User: The target is the serine/threonine-protein kinase RsbW from Marinovum: MEPVAKPRITAHRISLNTRTGGLAVRNLLGEAMVALADWGHPAEARSAVELVLAEALNNVVEHGYGFREGGPLGLEMELTAETLTCTITDHGRPFPDEALPEGRAASLEGPTAELPEGGFGWHLIRQMTSDLHYQRNDGRSKLTLHFSVV

The starting nanobody, numbered sequentially along its chain, is: DVQLVESGGGLVQPGGSLRLSCAASGFTFDDYVMGWFRQAPGKEREFIGAIYIKVGAPFYAVSVKGRFTISRDNSKNTLYLQMNSLRPEDTAVYYCAARDFLSARPSGDFDYWGQGTLVTVSS

Folding the sequences together gives this model.
């Protein structure tokens, strides 16, 4: 009897949309975490994804919208056997020079200074993702984050 | 009410070690990023390092990397700073701080701060 090969998870996809303000980020993440749980994504991995997405979404609220309410904010997730891909979309201001903040340990240097520009969140995001891509087109920003499942 | 209480400061010789503790209460520990800061007399407050409590992922300022270790004990709601190879320039008041990572806020803005504990490194 031949062993049954495990099917790839290629159809697990969700698109969530909201507008900034109030508990929008918290509610969006709650829906995202329910979806990942329903798809069988491991609990420890879900916790890391939640933290990274929270930091990324909060950066869009702060940087992209300046905490203005009503800004469009989207999260798309796709889970395969090898990768979870998360895409955050907004219509806020682009990052300076259309480049992501540096989040390396050296950017946390500051013997007499305030916290480094870009804060702790970009350090976490870069540490916990396998790939990170930012693009700006036609007034829309997209941040794509890849997490390795295995 | 949220409270952060640092302890473990004192006088230590250069090359020595100290372990600081920060006892936290009044919030769900796992939902927070906690950090250590220090302020020497006449200087601005300096970031030392932080840890995301839920996943136990610490990171450090370059000035202390390799000498200081941040850890936590979730059963005691306590954050630790282990300081090794201490130097006179490490003399400062050390503060712990906490922020909720699920709420939008200005980068680097911590919601809660402890009272501080003094560390003096001198022969």
């Amino acid at each position: 009897m031949e062993p049954v090969a495990k099917p790839r998870i290629t159809a697990h996809r969700i698109s969530l949309n909201t507008r900034t303000g109030g508990l929008a980020v918290r509610n969006l993440l709650g829906e995202a975490m329910v979806a990942l749980a329903d798809w069988g994504h491991p609990a420890e991995a879900r916790s890391a994804v939640e933290l990274v997405l929270a930091e990324a979404l909060n950066n869009v609220v702060e940087h992209g919208y300046g905490f203005r309410e009503g800004g469009p904010l989207g999260l798309e997730m796709e889970l395969t056997a090898e990768t979870l891909t998360c895409t955050i979309t907004d219509h806020g201001r682009p990052f300076p020079d259309e480049a992501l903040p540096e989040g390396r340990a050296a950017s946390l240097e500051g013997p007499t200074a305030e916290l480094p520009e870009g804060g702790f969140g970009w350090h976490l995001i870069r540490q916990m993702t396998s790939d990170l891509h930012y693009q700006r087109n036609d007034g829309r920003s997209k941040l794509t984050l890849h997490f390795s499942v295995v | 009410d949220v409270q952060l209480v640092e302890s473990g400061g004192g006088l230590v010789q250069p090359g020595g070690s100290l372990r600081l503790s920060c006892a936290a209460s009044g919030f769900t520990f796992d939902d927070y990023v906690m950090g250590w800061f220090r302020q020497a007399p006449g200087k601005e407050r300096e970031f030392i390092g932080a840890i995301y409590i839920k996943v136990g992922a610490p990171f450090y300022a370059v000035s202390v990397k390799g000498r200081f270790t941040i850890s936590r004990d979730n059963s005691k709601n306590t954050l630790y700073l282990q300081m090794n190879s201490l130097r006179p320039e490490d003399t400062a008041v050390y503060y712990c701080a906490a922020r909720d990572f699920l709420s939008a806020r200005p980068s680097g803005d911590f919601d809660y701060w402890g009272q501080g504990t003094l560390v003096t490194v001198s022969s």

Advisor: All structures and binding effects discussed here are predicted by computation rather than measured.

User: Round 1 is K54Y+S107N. Binder K54 forms a salt bridge with target E50, and binder S107 has a backbone hydrogen bond with target E62. True or false: these substitutions would favor binding.

Advisor: False; they are predicted to disfavor it, so the starting design remains the running best. No reliable binding pose emerges. Losing the charge pair may matter, but neither substitution is isolated.

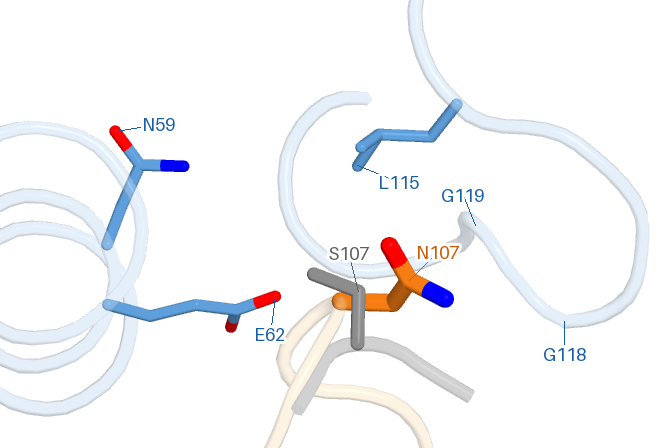
S107N near target N59 and E62, with the old side chain gray, the new one orange and target residues blue. These views use one predicted model apiece and draw its polar contacts as dashes; the description keeps to bonds found in a majority of the models.

User: Binder A104 only grazes target N58, V61 and F67. Is A104S going to bind worse?

Advisor: No, about equally in the predictions, and it is not kept. Serine hydrogen-bonds to target N58, but the pose shifts and binder F101 loses target A54, possibly offsetting that bond.

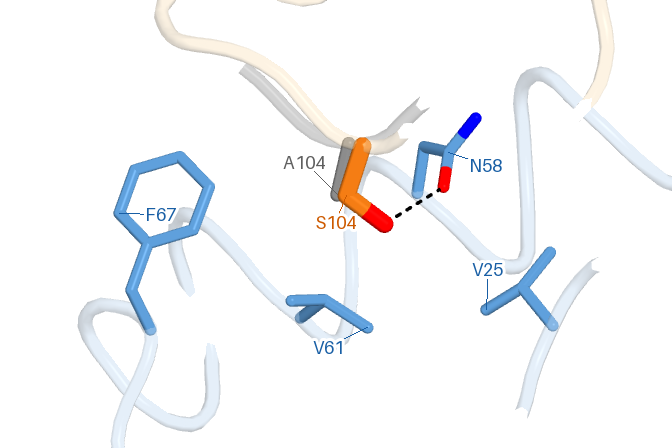
A104S beside target N58, V61 and F67.

User: Binder K54 pairs with target E50, and binder F59 rests against target F120 and H123. True or false: K54T+F59Q would outperform the running best.

Advisor: False, it is expected to underperform. The modelled pose is uncertain, perhaps because a charge pair and an aromatic contact disappear together.

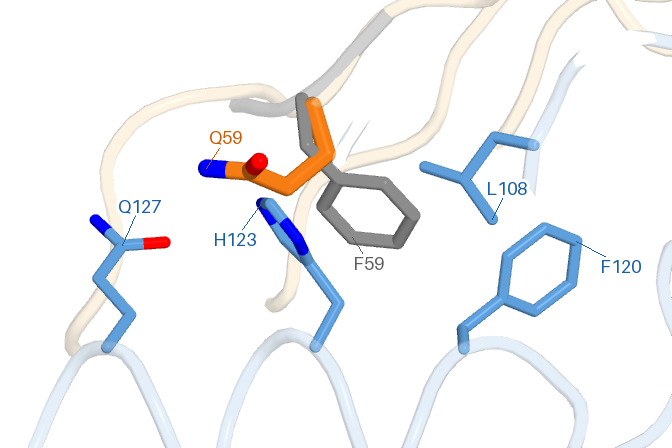
F59Q laid onto the earlier pose, near target F120 and H123.

User: Binder F101 contacts target L51 and A54, with a backbone hydrogen bond to target N58. Should I prioritize F101I?

Advisor: No particular reason; predicted binding is unchanged, and phenylalanine stays. The hydrogen bond survives, but the residue's packing goes, and binder Y52 loses target L51. The contacts don't explain the tie.

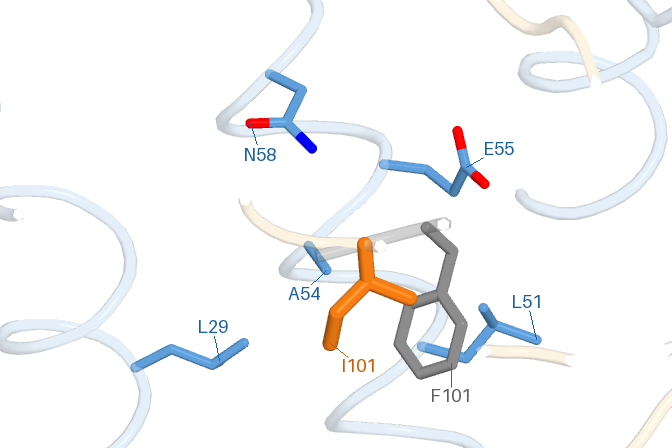
F101I near target L51, A54 and N58.

User: K54L alone replaces the lysine paired with target E50. Gain, loss or no change?

Advisor: A predicted loss, with no dependable pose. Leucine offers hydrocarbon bulk without charge, suggesting that the positive charge matters beside this glutamate.

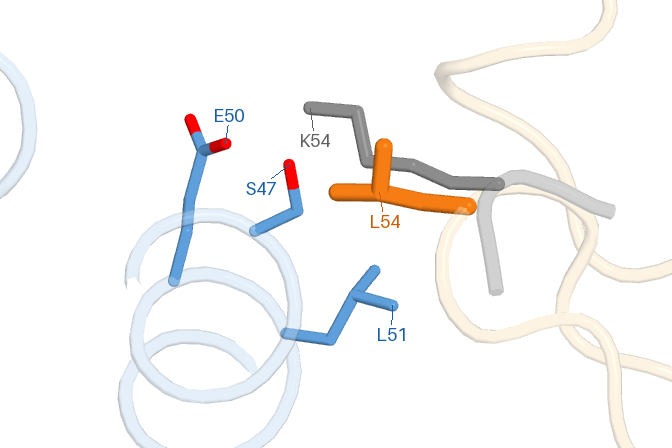
K54L laid onto the earlier pose, near target S47, E50 and L51.

User: Binder S103 and S107 make backbone hydrogen bonds with target N58 and E62, respectively. True or false: S103D+S107Y would favor binding.

Advisor: False; computed binding weakens. The variant has no convincing placement. Added charge or bulk may disturb this stretch of CDR3, though the effects can't be separated.

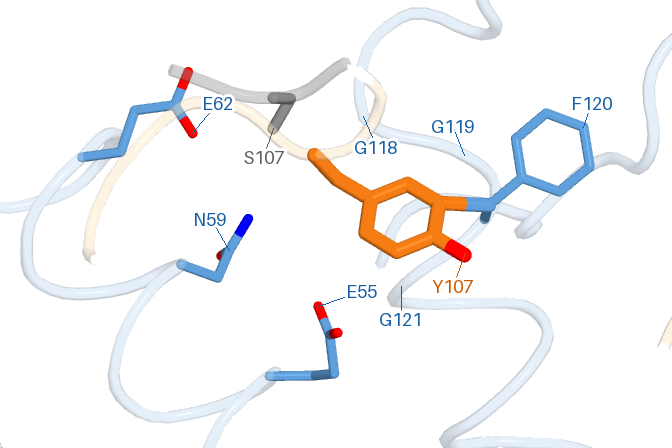
S107Y near target E55, E62 and F120.

User: A104I replaces the alanine that brushes target N58, V61 and F67. Is it going to bind worse?

Advisor: No, it is predicted to bind better and becomes the running best. The pose shifts, isoleucine nestles against target V25, N58, V61 and F67, and binder R105 gains a backbone hydrogen bond to target N58. Isoleucine probably fills a largely hydrophobic patch that alanine and serine are too small to cover.

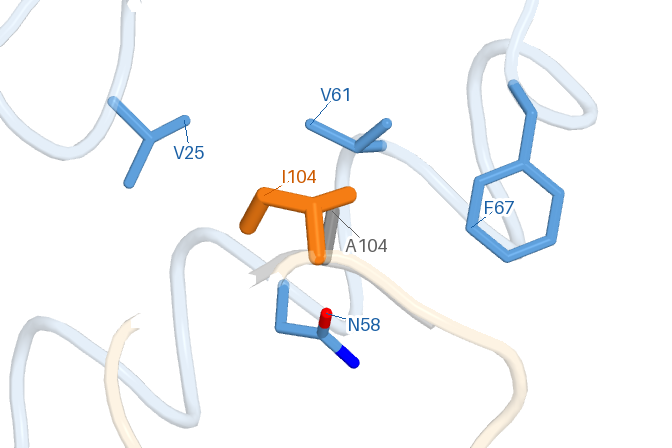
A104I among target V25, N58, V61 and F67.

User: Binder V33 scarcely reaches target E55, and binder L102 lies against target R26 in the starting pose. True or false: V33R+L102S would outperform the running best.

Advisor: False, it is predicted to underperform. No trustworthy pose results. Arginine might crowd the interface, or serine might give up useful packing.

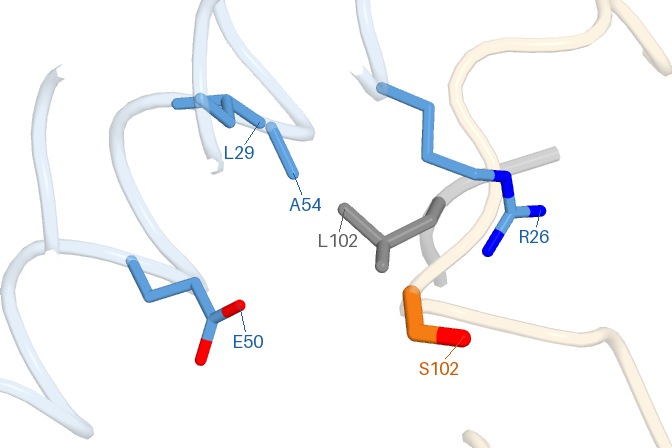
L102S laid onto the earlier pose, near target R26, L29 and E50.

User: Binder F59 now touches target A105, F120 and H123. Should I prioritize F59R?

Advisor: No, deprioritize it; predicted binding falls. Arginine keeps target F120 and H123 and hydrogen-bonds to the histidine, but loses target A105. A neutral ring probably suits these aromatic neighbors better than a flexible, charged chain.

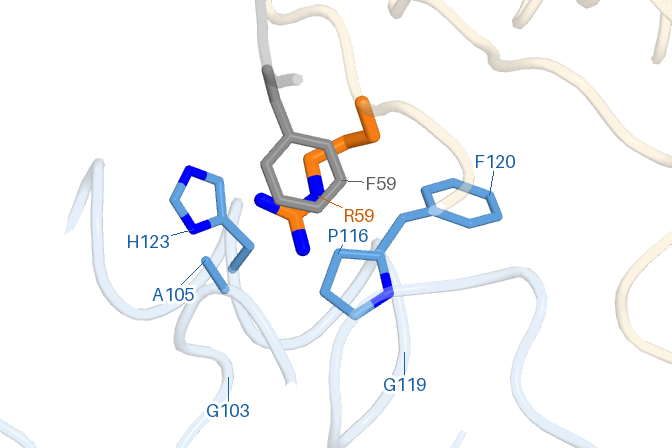
F59R near target A105, F120 and H123.

User: Binder I104 covers target V25, N58, V61 and F67, while binder F110 meets target L115 and F120. Gain, loss or no change from I104S+F110Y?

Advisor: A large predicted loss, without a reliable pose. Uncovering the hydrophobic patch is a plausible cause, but this round can't isolate it.

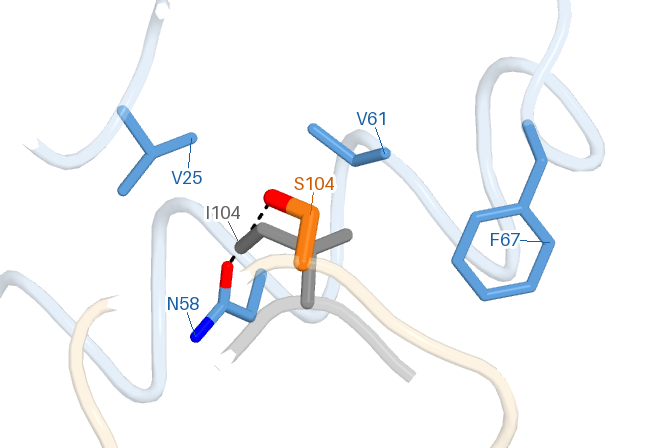
I104S among target V25, N58, V61 and F67.

User: Binder A57 skims target M128, and binder F110 still meets target L115 and F120. True or false: A57V+F110Y would favor binding.

Advisor: True in the predictions, and both join A104I in the running best. Valine lightly contacts target L124 and Q127, while tyrosine now lies against target E117. Valine's bulk or tyrosine's more polar ring may help, but neither earns the credit alone. This also points toward I104S as the previous round's problem.

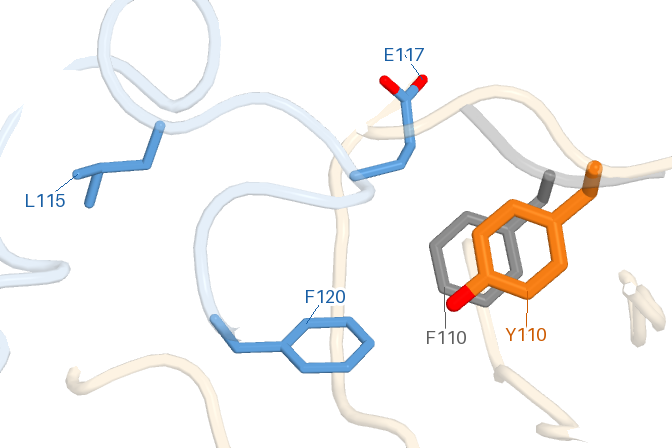
F110Y near target L115, E117 and F120.

User: Binder D100 forms a salt bridge with target R26. Is D100L going to bind worse?

Advisor: Yes, far worse by prediction, with no well-defined pose. Leucine cannot pair with arginine's charge, so that bridge is probably an important anchor.

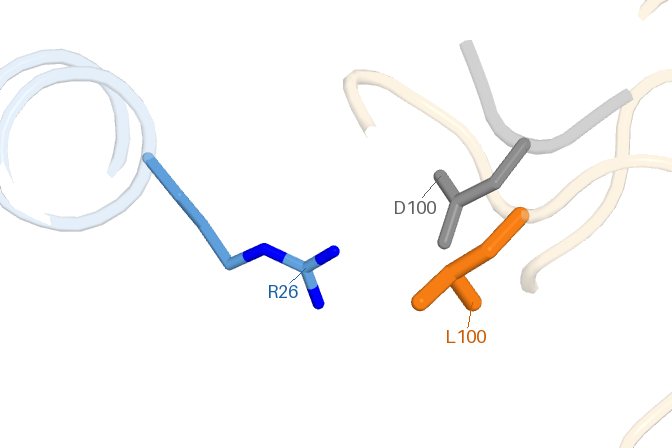
D100L beside target R26.

User: Binder Y52 contacts target L51, E55, F120 and L124 and hydrogen-bonds to that glutamate. Binder V55 touches target S47 and L51. True or false: Y52K+V55W would outperform the running best.

Advisor: False, it is expected to fall far short. Its placement is uncertain. Lysine may sacrifice the ring's broad contact, and tryptophan may be too large against the target helix.

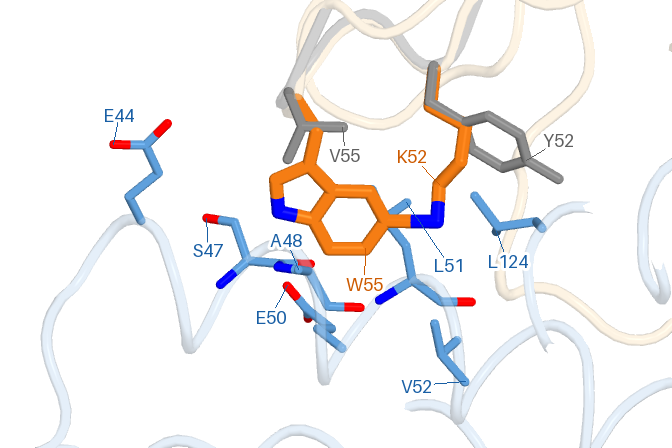
Y52K+V55W laid onto the earlier pose, near target S47, L51 and L124.

User: Binder R105 has a backbone hydrogen bond to target N58, and binder G108 just reaches target E117 and G118. Should I prioritize R105N+G108T?

Advisor: No; predicted binding falls sharply. Neither new residue holds a lasting target contact. Binder S103 picks up a backbone hydrogen bond to target N58, but binder V55, I104 and Y110 lose target S47, V61 and E117, respectively. Such scattered changes suggest an altered CDR3 shape, perhaps from replacing the flexible glycine.

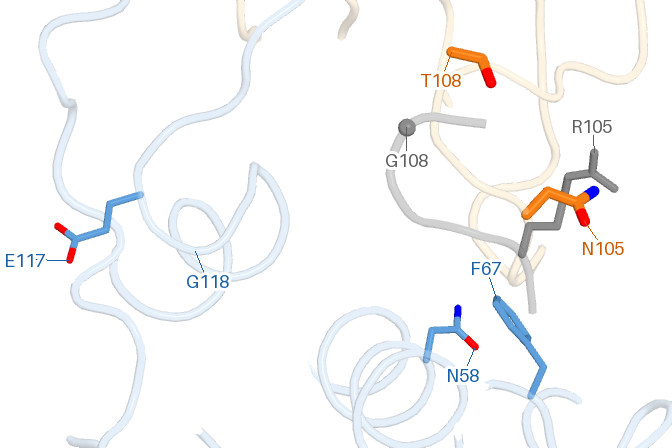
R105N+G108T near target N58, F67, E117 and G118.

User: Y52I alone replaces the tyrosine that bonds to target E55 and touches target L51, F120 and L124. Gain, loss or no change?

Advisor: A large computed loss, and no credible pose. Isoleucine lacks both ring and hydroxyl, so hydrophobicity alone seems insufficient here.

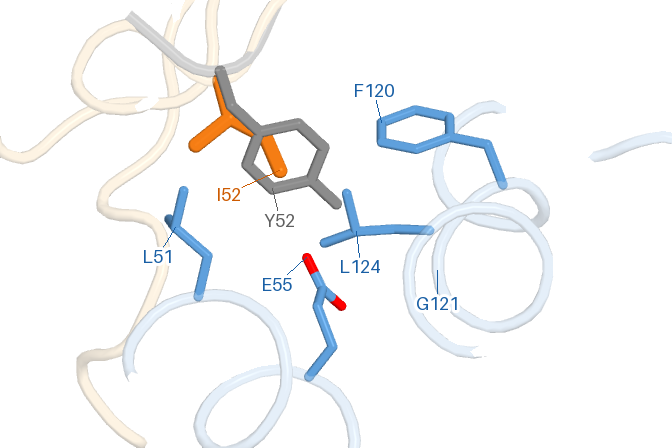
Y52I laid onto the earlier pose, near target L51, E55 and L124.

User: Binder P106 sits against target F67. True or false: P106L would favor binding.

Advisor: False; it is predicted to disfavor binding strongly. Leucine still touches target F67, so the contacts don't explain the drop. Proline's rigidity may hold the loop in shape.

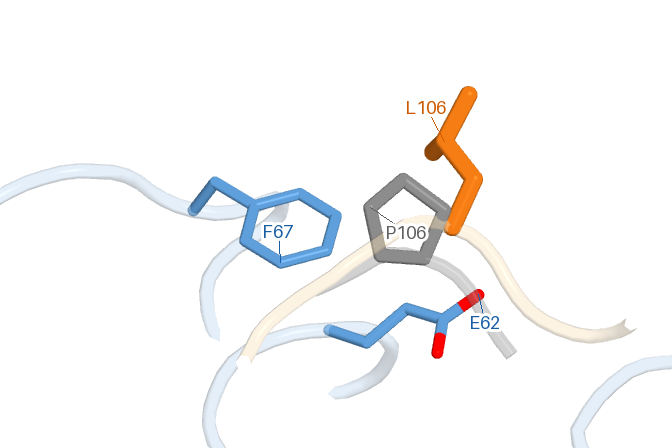
P106L near target E62 and F67.

User: Binder I104 and P106 share target F67, and the isoleucine also covers target V25, N58 and V61. Is I104S+P106F going to bind worse?

Advisor: Yes, much worse as modelled. No clear pose emerges, plausibly because both hydrophobic filling and loop rigidity are lost.

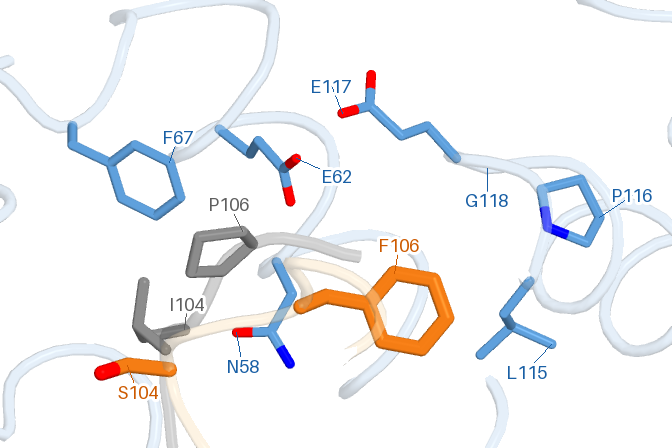
I104S+P106F near target N58, E62 and F67.

User: Binder K54 now touches target S47 besides pairing with target E50. True or false: K54R would outperform the running best.

Advisor: True, it is predicted to do so, and it is kept. Arginine retains the salt bridge, hydrogen-bonds to the side chain and backbone of target S47, and lies along target S47 and L51. Binder L102 gains target E50, while binder V55 and Y110 lose target S47 and E117, respectively. Arginine likely helps by preserving the charge while adding reach and hydrogen-bond donors.

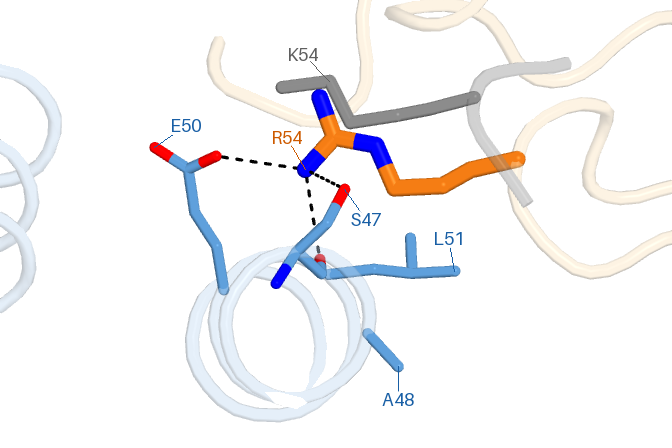
K54R near target S47, E50 and L51.

User: Which design is best overall?

Advisor: The one carrying K54R+A57V+A104I+F110Y, which has a confidently modelled interface and is predicted to bind far better than the start: DVQLVESGGGLVQPGGSLRLSCAASGFTFDDYVMGWFRQAPGKEREFIGAIYIRVGVPFYAVSVKGRFTISRDNSKNTLYLQMNSLRPEDTAVYYCAARDFLSIRPSGDYDYWGQGTLVTVSS

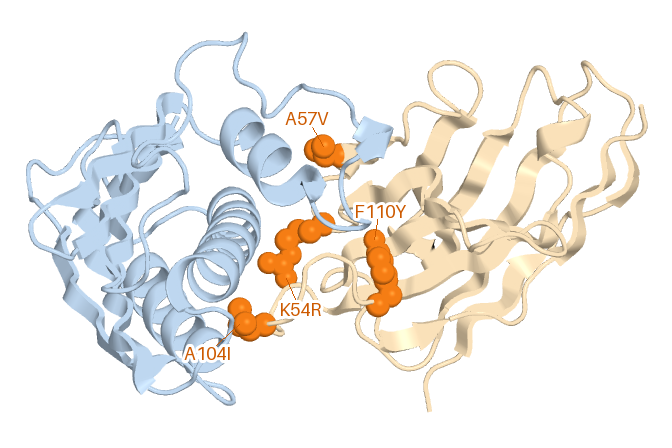
The whole final complex, with the target pale blue, the binder pale orange and side chains that differ from the start as orange spheres.

User: What does this target want from a binder?

Advisor: The predictions favor hydrophobic packing supported by matched charges. In the binder's CDR2, that means tyrosine at 52 against target L51, E55 and L124, a positive residue at 54, preferably arginine, for target E50 and S47, and phenylalanine at 59 beside target F120 and H123.

In CDR3, they favor aspartate at 100 opposite target R26, isoleucine at 104 over target V25, V61 and F67, and proline at 106. Binder R99 also pairs with target E55, though it is never varied. Binder V57 and Y110 are supported only as a pair, and position 101 tolerates isoleucine.

The predictions argue against removing the binder's charges at 54 or 100, replacing its rings at 52 or 59, shrinking 104, or disturbing the loop from 105 to 108.